Client: The target is a PAS domain-containing protein from an Anaerolineae bacterium: MTHKADLLTSFFDNADAVMYMKDGQGHFIMVNRRAAELAGLSQEELVGKTSYDLVPKDEADRVSAVDQKVRETRAPLNFKDKLTLPSGEVTLLDHKFPVSIDGYPNAIGGIAIVISE

The starting minibinder is: MRRLTRDDLKTMIRAFEAILRYLERERDGGPSDGLDARVERYRDYLRVLRAFEAAAERERRAA

Folding the sequences together gives this model.
Amino acid sequence: MTHKADLLTSFFDNADAVMYMKDGQGHFIMVNRRAAELAGLSQEELVGKTSYDLVPKDEADRVSAVDQKVRETRAPLNFKDKLTLPSGEVTLLDHKFPVSIDGYPNAIGGIAIVISE
Amino acid sequence: MRRLTRDDLKTMIRAFEAILRYLERERDGGPSDGLDARVERYRDYLRVLRAFEAAAERERRAA
């Protein structure tokens, strides 16, 4: 039912959690409003970027390593990290998980909350 | 934008459950401004997501 799908999309964009999906190479393919706010970008601008566009290389390397672990294990995990985002330094609790999306092998998703600013 | 599937709902529910457990532990560790409201907000998120999942499951079985 398309109405249910529309309501879920609205929930995705209006929740105060950061929500995203990345392709197998780490490009954001879907992000919610909260994710864009933290990145200091519009949702349209954030799609296509990677962590290397948003945080210092050592932080992006950690994020990429955790993302790769999710891809390799095909299992969710929790990851807490302090990141230097354009909006400032934040500590995130990020629940990362594999997703199945036609046309996007090895895609992952994540739902994160800010636990310290 | 890709439509969210029923499997996506299950994955979101598990993720919000993990987040809620973290928030509940932080609240139980002492008084904190806004933690009670945040816990209730994430409980509400889960209630909504579980209602969607239950409705989707009912439709699948009826088909």

Consultant: Every structure and binding change discussed here comes from a computational prediction of the interface, and none is measured.

Client: What happens with I19K and L49F together?

Consultant: The pair is predicted to be deleterious, and the mutant cannot be placed reliably. The binder's Ile19, in helix 1, originally rests on the target's Ile111 and Ile113, while Leu49, in helix 2, meets the target's Phe11. A charge on that greasy surface or a crowded ring could be responsible. Neither change is kept.

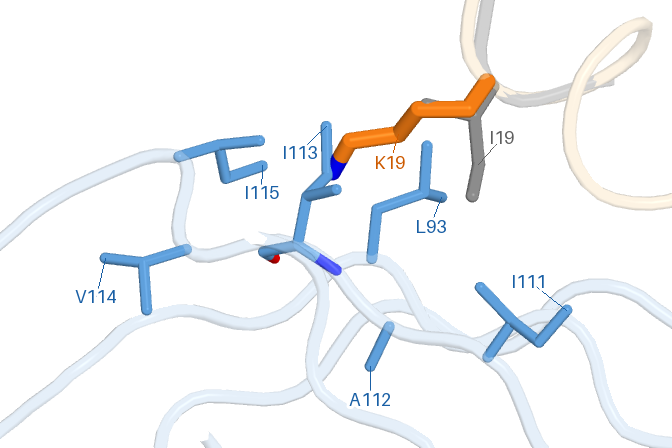
I19K is overlaid on the earlier pose near the target's Ile111 and Ile113, with the old side chain gray, the new one orange and target residues blue. Only one of the repeated predictions is pictured each time, with dashes for its possible hydrogen bonds; the text counts only contacts that most of the models share.

Client: And R3K?

Consultant: That is predicted to be neutral. Arg3, in the binder's opening loop, only grazes the target's Thr2 and Ala5, and lysine keeps the charge without a lasting contact. The starting design remains the current lead.

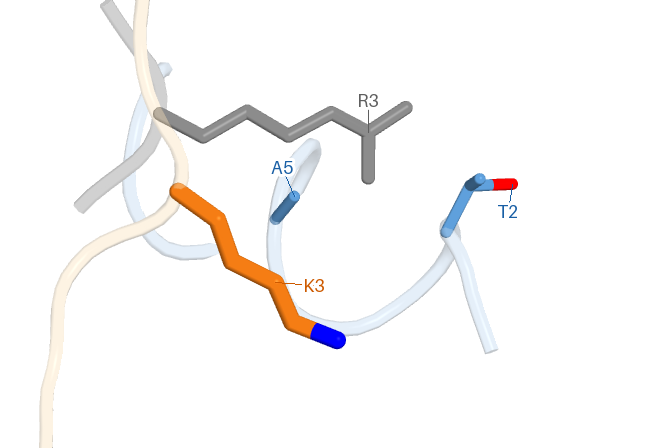
R3K is shown with the target's Thr2 and Ala5.

Client: How does Y22I fare?

Consultant: Predicted binding is about the same, so Tyr22 stays. In helix 1, it lies against the target's Leu93 and Ile115. Isoleucine keeps Leu93 and trades Ile115 for Asn78, while the binder's Tyr42 gains a hydrogen bond to the backbone of the target's Ala17. An aromatic ring seems dispensable here.

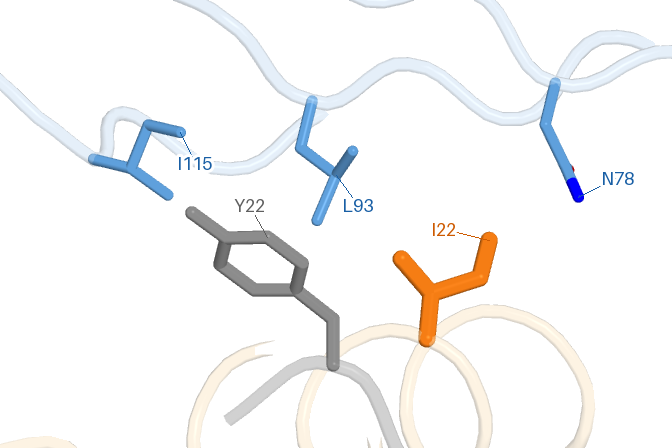
Y22I is shown with the target's Asn78, Leu93 and Ile115.

Client: What about L23N?

Consultant: This mutant is predicted to bind more weakly, with no dependable pose. Leu23, in helix 1, covers the target's Ile113, and a polar amide is probably a poor partner for that hydrocarbon side chain. Leucine stays.

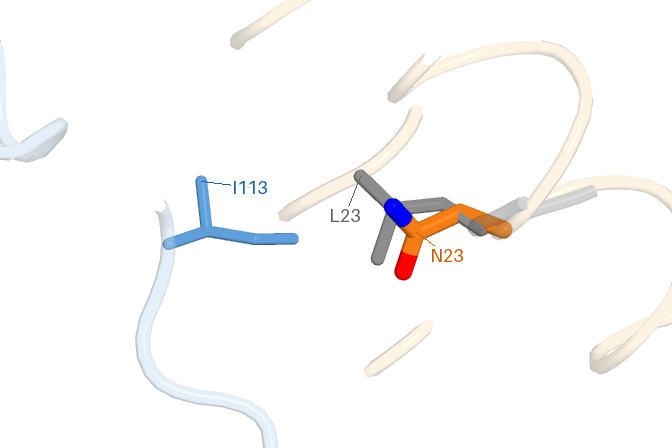
L23N is overlaid on the earlier pose beside the target's Ile113.

Client: What does A18D do?

Consultant: It gives a predicted gain and becomes the current lead. Ala18, in helix 1, hardly reaches the target's Asn78 and His95, whereas aspartate settles against His95. A polar group plausibly suits these polar neighbors, even though the binder's Ile19 loses touch with the target's Ile111.

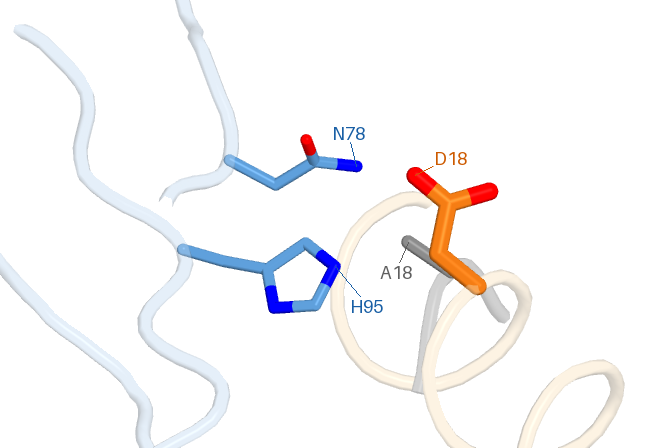
A18D is shown with the target's Asn78 and His95.

Client: How about L23I?

Consultant: The prediction is a loss, with an uncertain placement, so the current lead stands. Isoleucine is as hydrophobic as the leucine facing the target's Ile113, but branches closer to the backbone. Since asparagine also fares worse, leucine's particular shape or its preference for helices may matter.

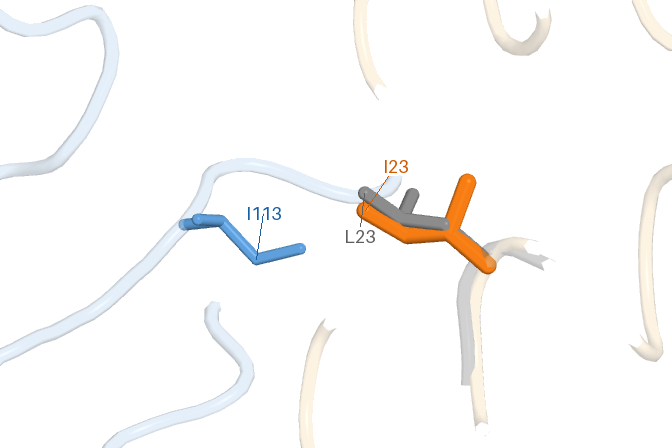
L23I is overlaid on the earlier pose next to the target's Ile113.

Client: And L9F?

Consultant: It is predicted to be beneficial and is carried forward. In the current lead, Leu9 of helix 1 has no stable partner, but phenylalanine reaches the target's Leu8. The binder's Asp18 also gains hydrogen bonds to the target's Asn78 and His95, so the benefit may combine added nonpolar contact with better seating of the helix.

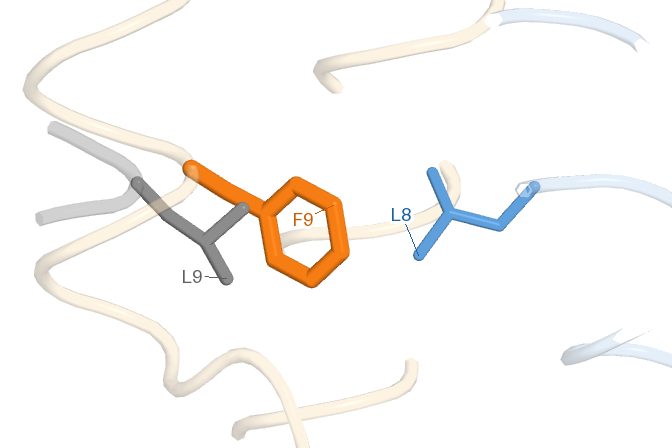
L9F is shown with the target's Leu8.

Client: What comes of Y22W?

Consultant: Weaker binding is predicted, and tyrosine stays. Tryptophan still touches the target's Leu93 and Ile115, but the binder's Asp18 loses its hydrogen bond to His95. At the target's Asp16, the binder's Arg41 gains a salt bridge while Tyr45 loses some packing. As the smaller isoleucine is tolerated, the larger ring may be shifting the binder.

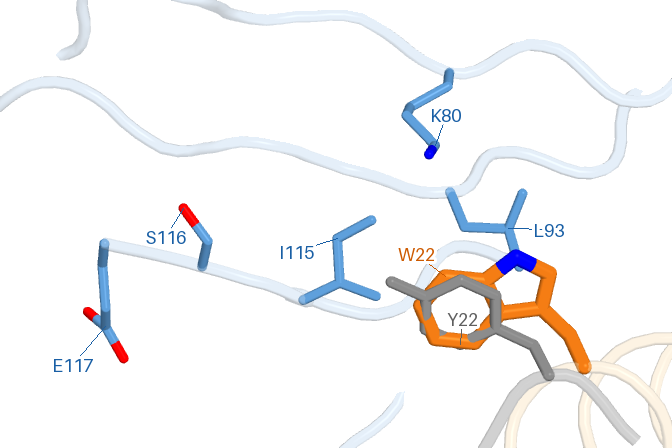
Y22W is shown with the target's Lys80, Leu93, Ile115, Ser116 and Glu117.

Client: What if Y45I is combined with A55E?

Consultant: Together they are predicted to be deleterious and are dropped. In helix 2, Tyr45 spans the target's Phe11, Ala15 and Asp16 and hydrogen-bonds to the Asp16 backbone; isoleucine touches only Phe12 and Ala15. The binder's Phe16 and Leu49 also lose the target's Phe11. Glu55 turns alanine's faint contact with the target's Lys4 into a salt bridge. The lost packing may outweigh that, though neither change is seen alone.

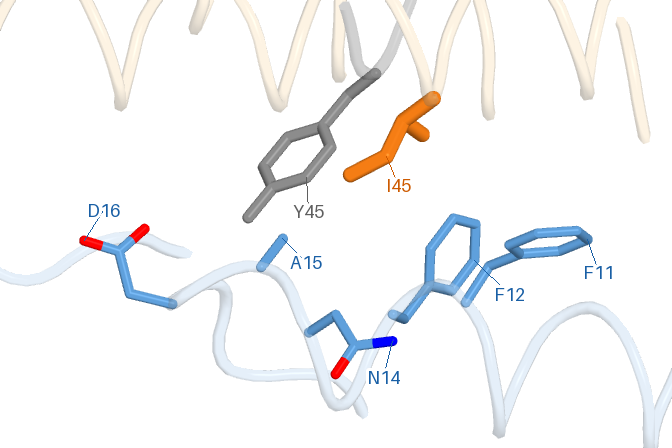
Y45I is shown with the target's Phe11, Phe12, Asn14, Ala15 and Asp16.

Client: How does F9Y compare?

Consultant: It is predicted to bind more weakly, so Phe9 remains. Phenylalanine sits against the target's Leu8, while tyrosine only brushes it. The added hydroxyl probably suits this nonpolar spot less well.

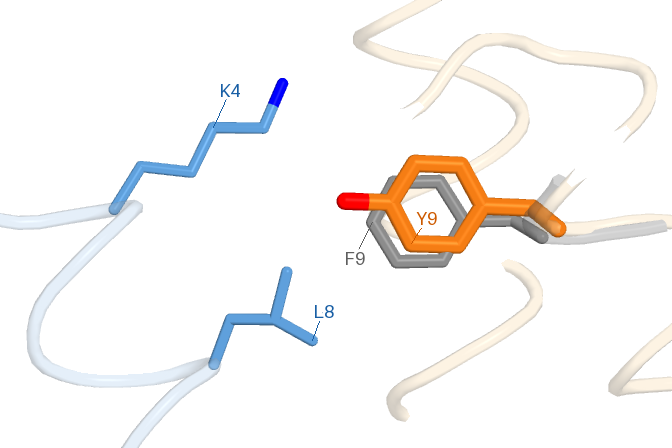
F9Y is shown with the target's Lys4 and Leu8.

Client: And M12I with R41E?

Consultant: That brings a large predicted loss, with no reliable pose, and neither is kept. Flexible Met12, in helix 1, rests on the target's Ile111, where a branched residue may fit badly. Arg41, in helix 2, lies just within reach of the target's Asp16, which could repel glutamate. Their effects cannot be separated.

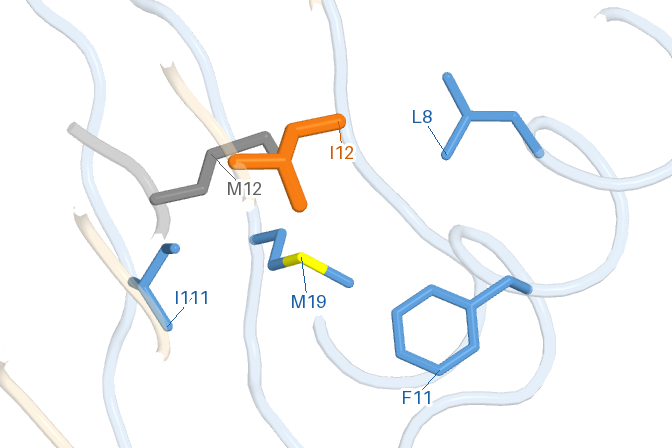
M12I is shown with the target's Leu8, Phe11, Met19 and Ile111.

Client: What does D18K do?

Consultant: Lysine is predicted to be deleterious, so aspartate stays. It still touches the target's His95 but lacks aspartate's hydrogen bonds to that residue and Asn78, and the binder's Ile19 loses His95 too. A long, positive side chain seems poorly matched to these polar partners.

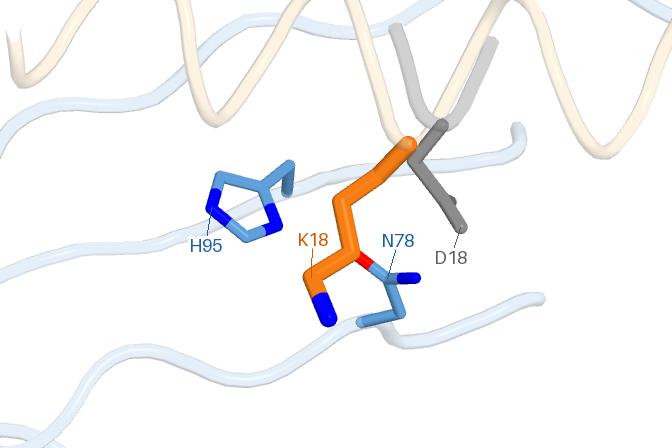
D18K is shown with the target's Asn78 and His95.

Client: And D18S?

Consultant: Serine is predicted to be neutral, leaving the current lead in place. It gives up the hydrogen bond to the target's Asn78 but keeps both packing and hydrogen bonding with His95. This suggests that a short polar side chain matters more than a negative charge.

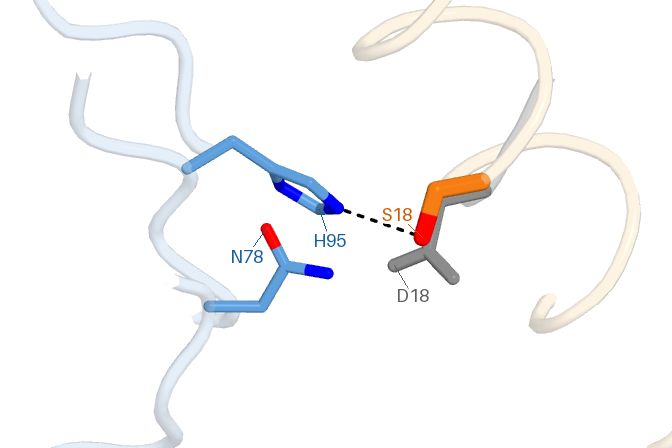
D18S is shown with the target's Asn78 and His95.

Client: What about I19Q?

Consultant: The mutant is predicted to bind much more weakly and has no trustworthy placement. The binder's Ile19, which stays, lies against the target's His95 and Ile113. Burying an amide on these strands is probably costly, which also fits the earlier pair containing I19K.

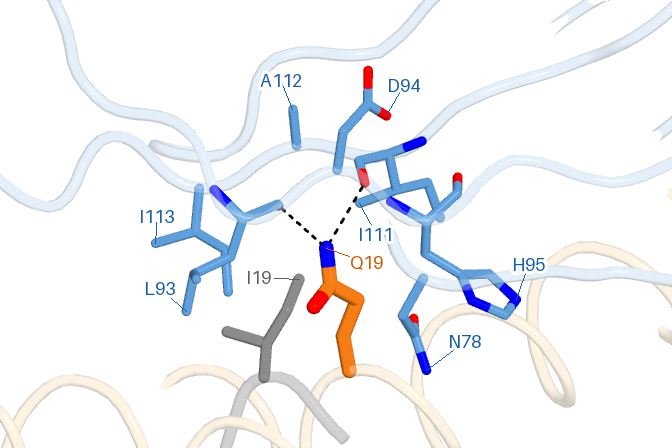
I19Q is shown amid the target's Leu93, His95, Ile111 and Ile113.

Client: How do L49E and E59D fare together?

Consultant: They are predicted to be strongly deleterious, leave the pose unresolved, and are discarded. In helix 2, L49E puts a charge where leucine meets the target's Phe11, and E59D shortens the side chain that forms a salt bridge with the target's Lys4. Burying the charge looks costlier, but that is an inference.

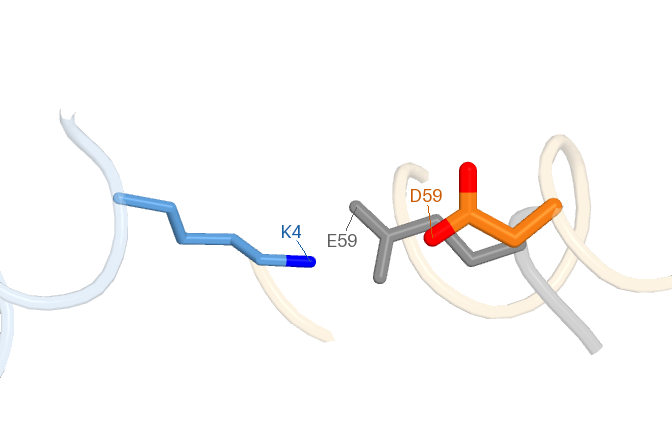
E59D is overlaid on the earlier pose near the target's Lys4.

Client: And E59G?

Consultant: A loss is predicted, so glutamate stays. Glycine removes the salt bridge to the target's Lys4 and makes no lasting contact in its place. It may also loosen the end of helix 2.

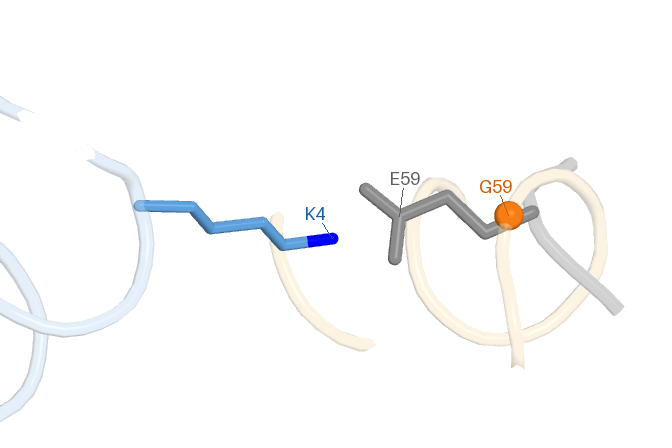
E59G is shown with the target's Lys4.

Client: What happens with T11Y?

Consultant: It is predicted to bind much more tightly and becomes the current lead. Thr11, in helix 1, touches only the target's Phe97, while tyrosine also reaches Pro76 and Pro98. Aromatic rings stack well against prolines, which probably helps. The binder's Met12 gains the target's Phe97, and its Asp8 hydrogen-bonds to the target's Ser100 backbone. The gain comes despite lost contacts, including those of the binder's Asp18 and Leu23 with the target's Asn78 and Ile113, respectively.

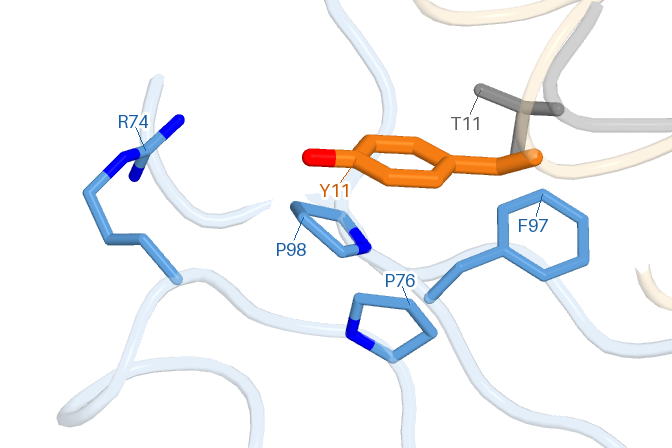
T11Y is shown with the target's Arg74, Pro76, Phe97 and Pro98.

Client: What about R2P with K10S?

Consultant: The pair is predicted to be beneficial, and both are kept. In the binder's opening loop, Arg2 touches the target's Ile101; proline keeps that contact and adds Met21, while the binder's Met1 picks up the target's Phe12. A rigid, nonpolar ring may suit this patch. Neither lysine nor serine at position 10, in helix 1, holds a target contact, but the credit cannot be assigned to proline alone.

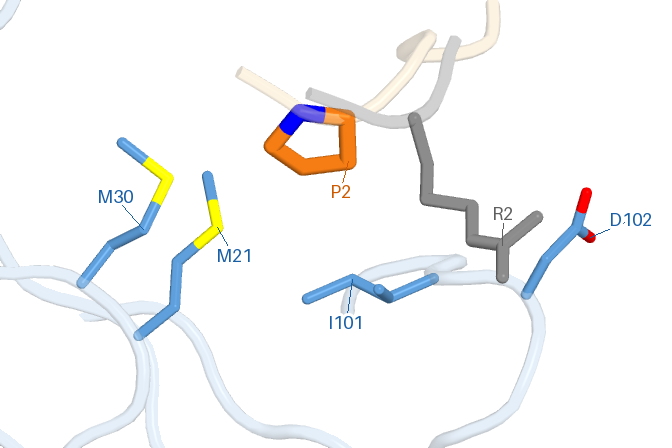
R2P is shown with the target's Met21, Met30, Ile101 and Asp102.

Client: Which design is best overall?

Consultant: The one carrying R2P, L9F, K10S, T11Y and A18D, which is predicted to bind much more tightly than the start, with a confidently modelled interface: MPRLTRDDFSYMIRAFEDILRYLERERDGGPSDGLDARVERYRDYLRVLRAFEAAAERERRAA

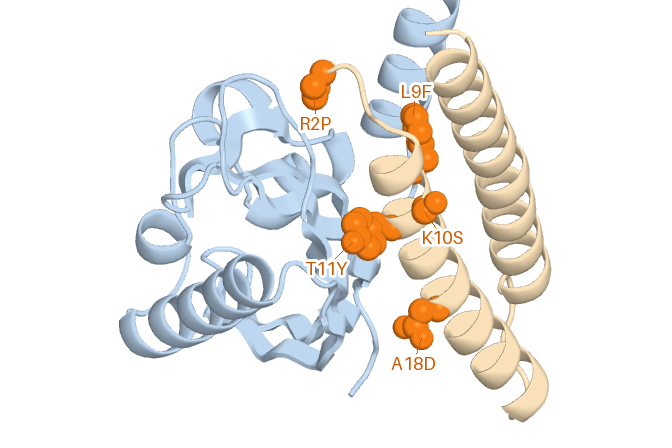
The final complex has the target in pale blue, the binder in pale orange and the changed side chains as orange spheres.

Client: What does this target want from a binder?

Consultant: The predictions favor broad nonpolar coverage with well-placed polar partners. In helix 1, they favor tyrosine at 11 against the target's Pro76, Phe97 and Pro98, phenylalanine at 9 against Leu8, and isoleucine at 19 against His95 and Ile113. Position 18 suits aspartate or serine beside the target's His95, position 22 takes tyrosine or isoleucine, and position 23 prefers leucine. The binder's Met12 and Phe16 cover the target's Ile111, and proline at 2, seen only with K10S, meets Met21 and Ile101.

In helix 2, the binder's Tyr45 and Leu49 cover the target's Phe11, while Arg38, Arg41 and Tyr42 engage Asp16, though evidence here comes from paired changes or contacts alone. Glutamate is favored over glycine at 59, although its salt bridge is absent from the final model.

The predictions argue against glutamine at 19, asparagine or isoleucine at 23, tyrosine at 9, lysine at 18 and tryptophan at 22. Less certainly, they disfavor charges on the nonpolar face and an acid facing the target's Asp16.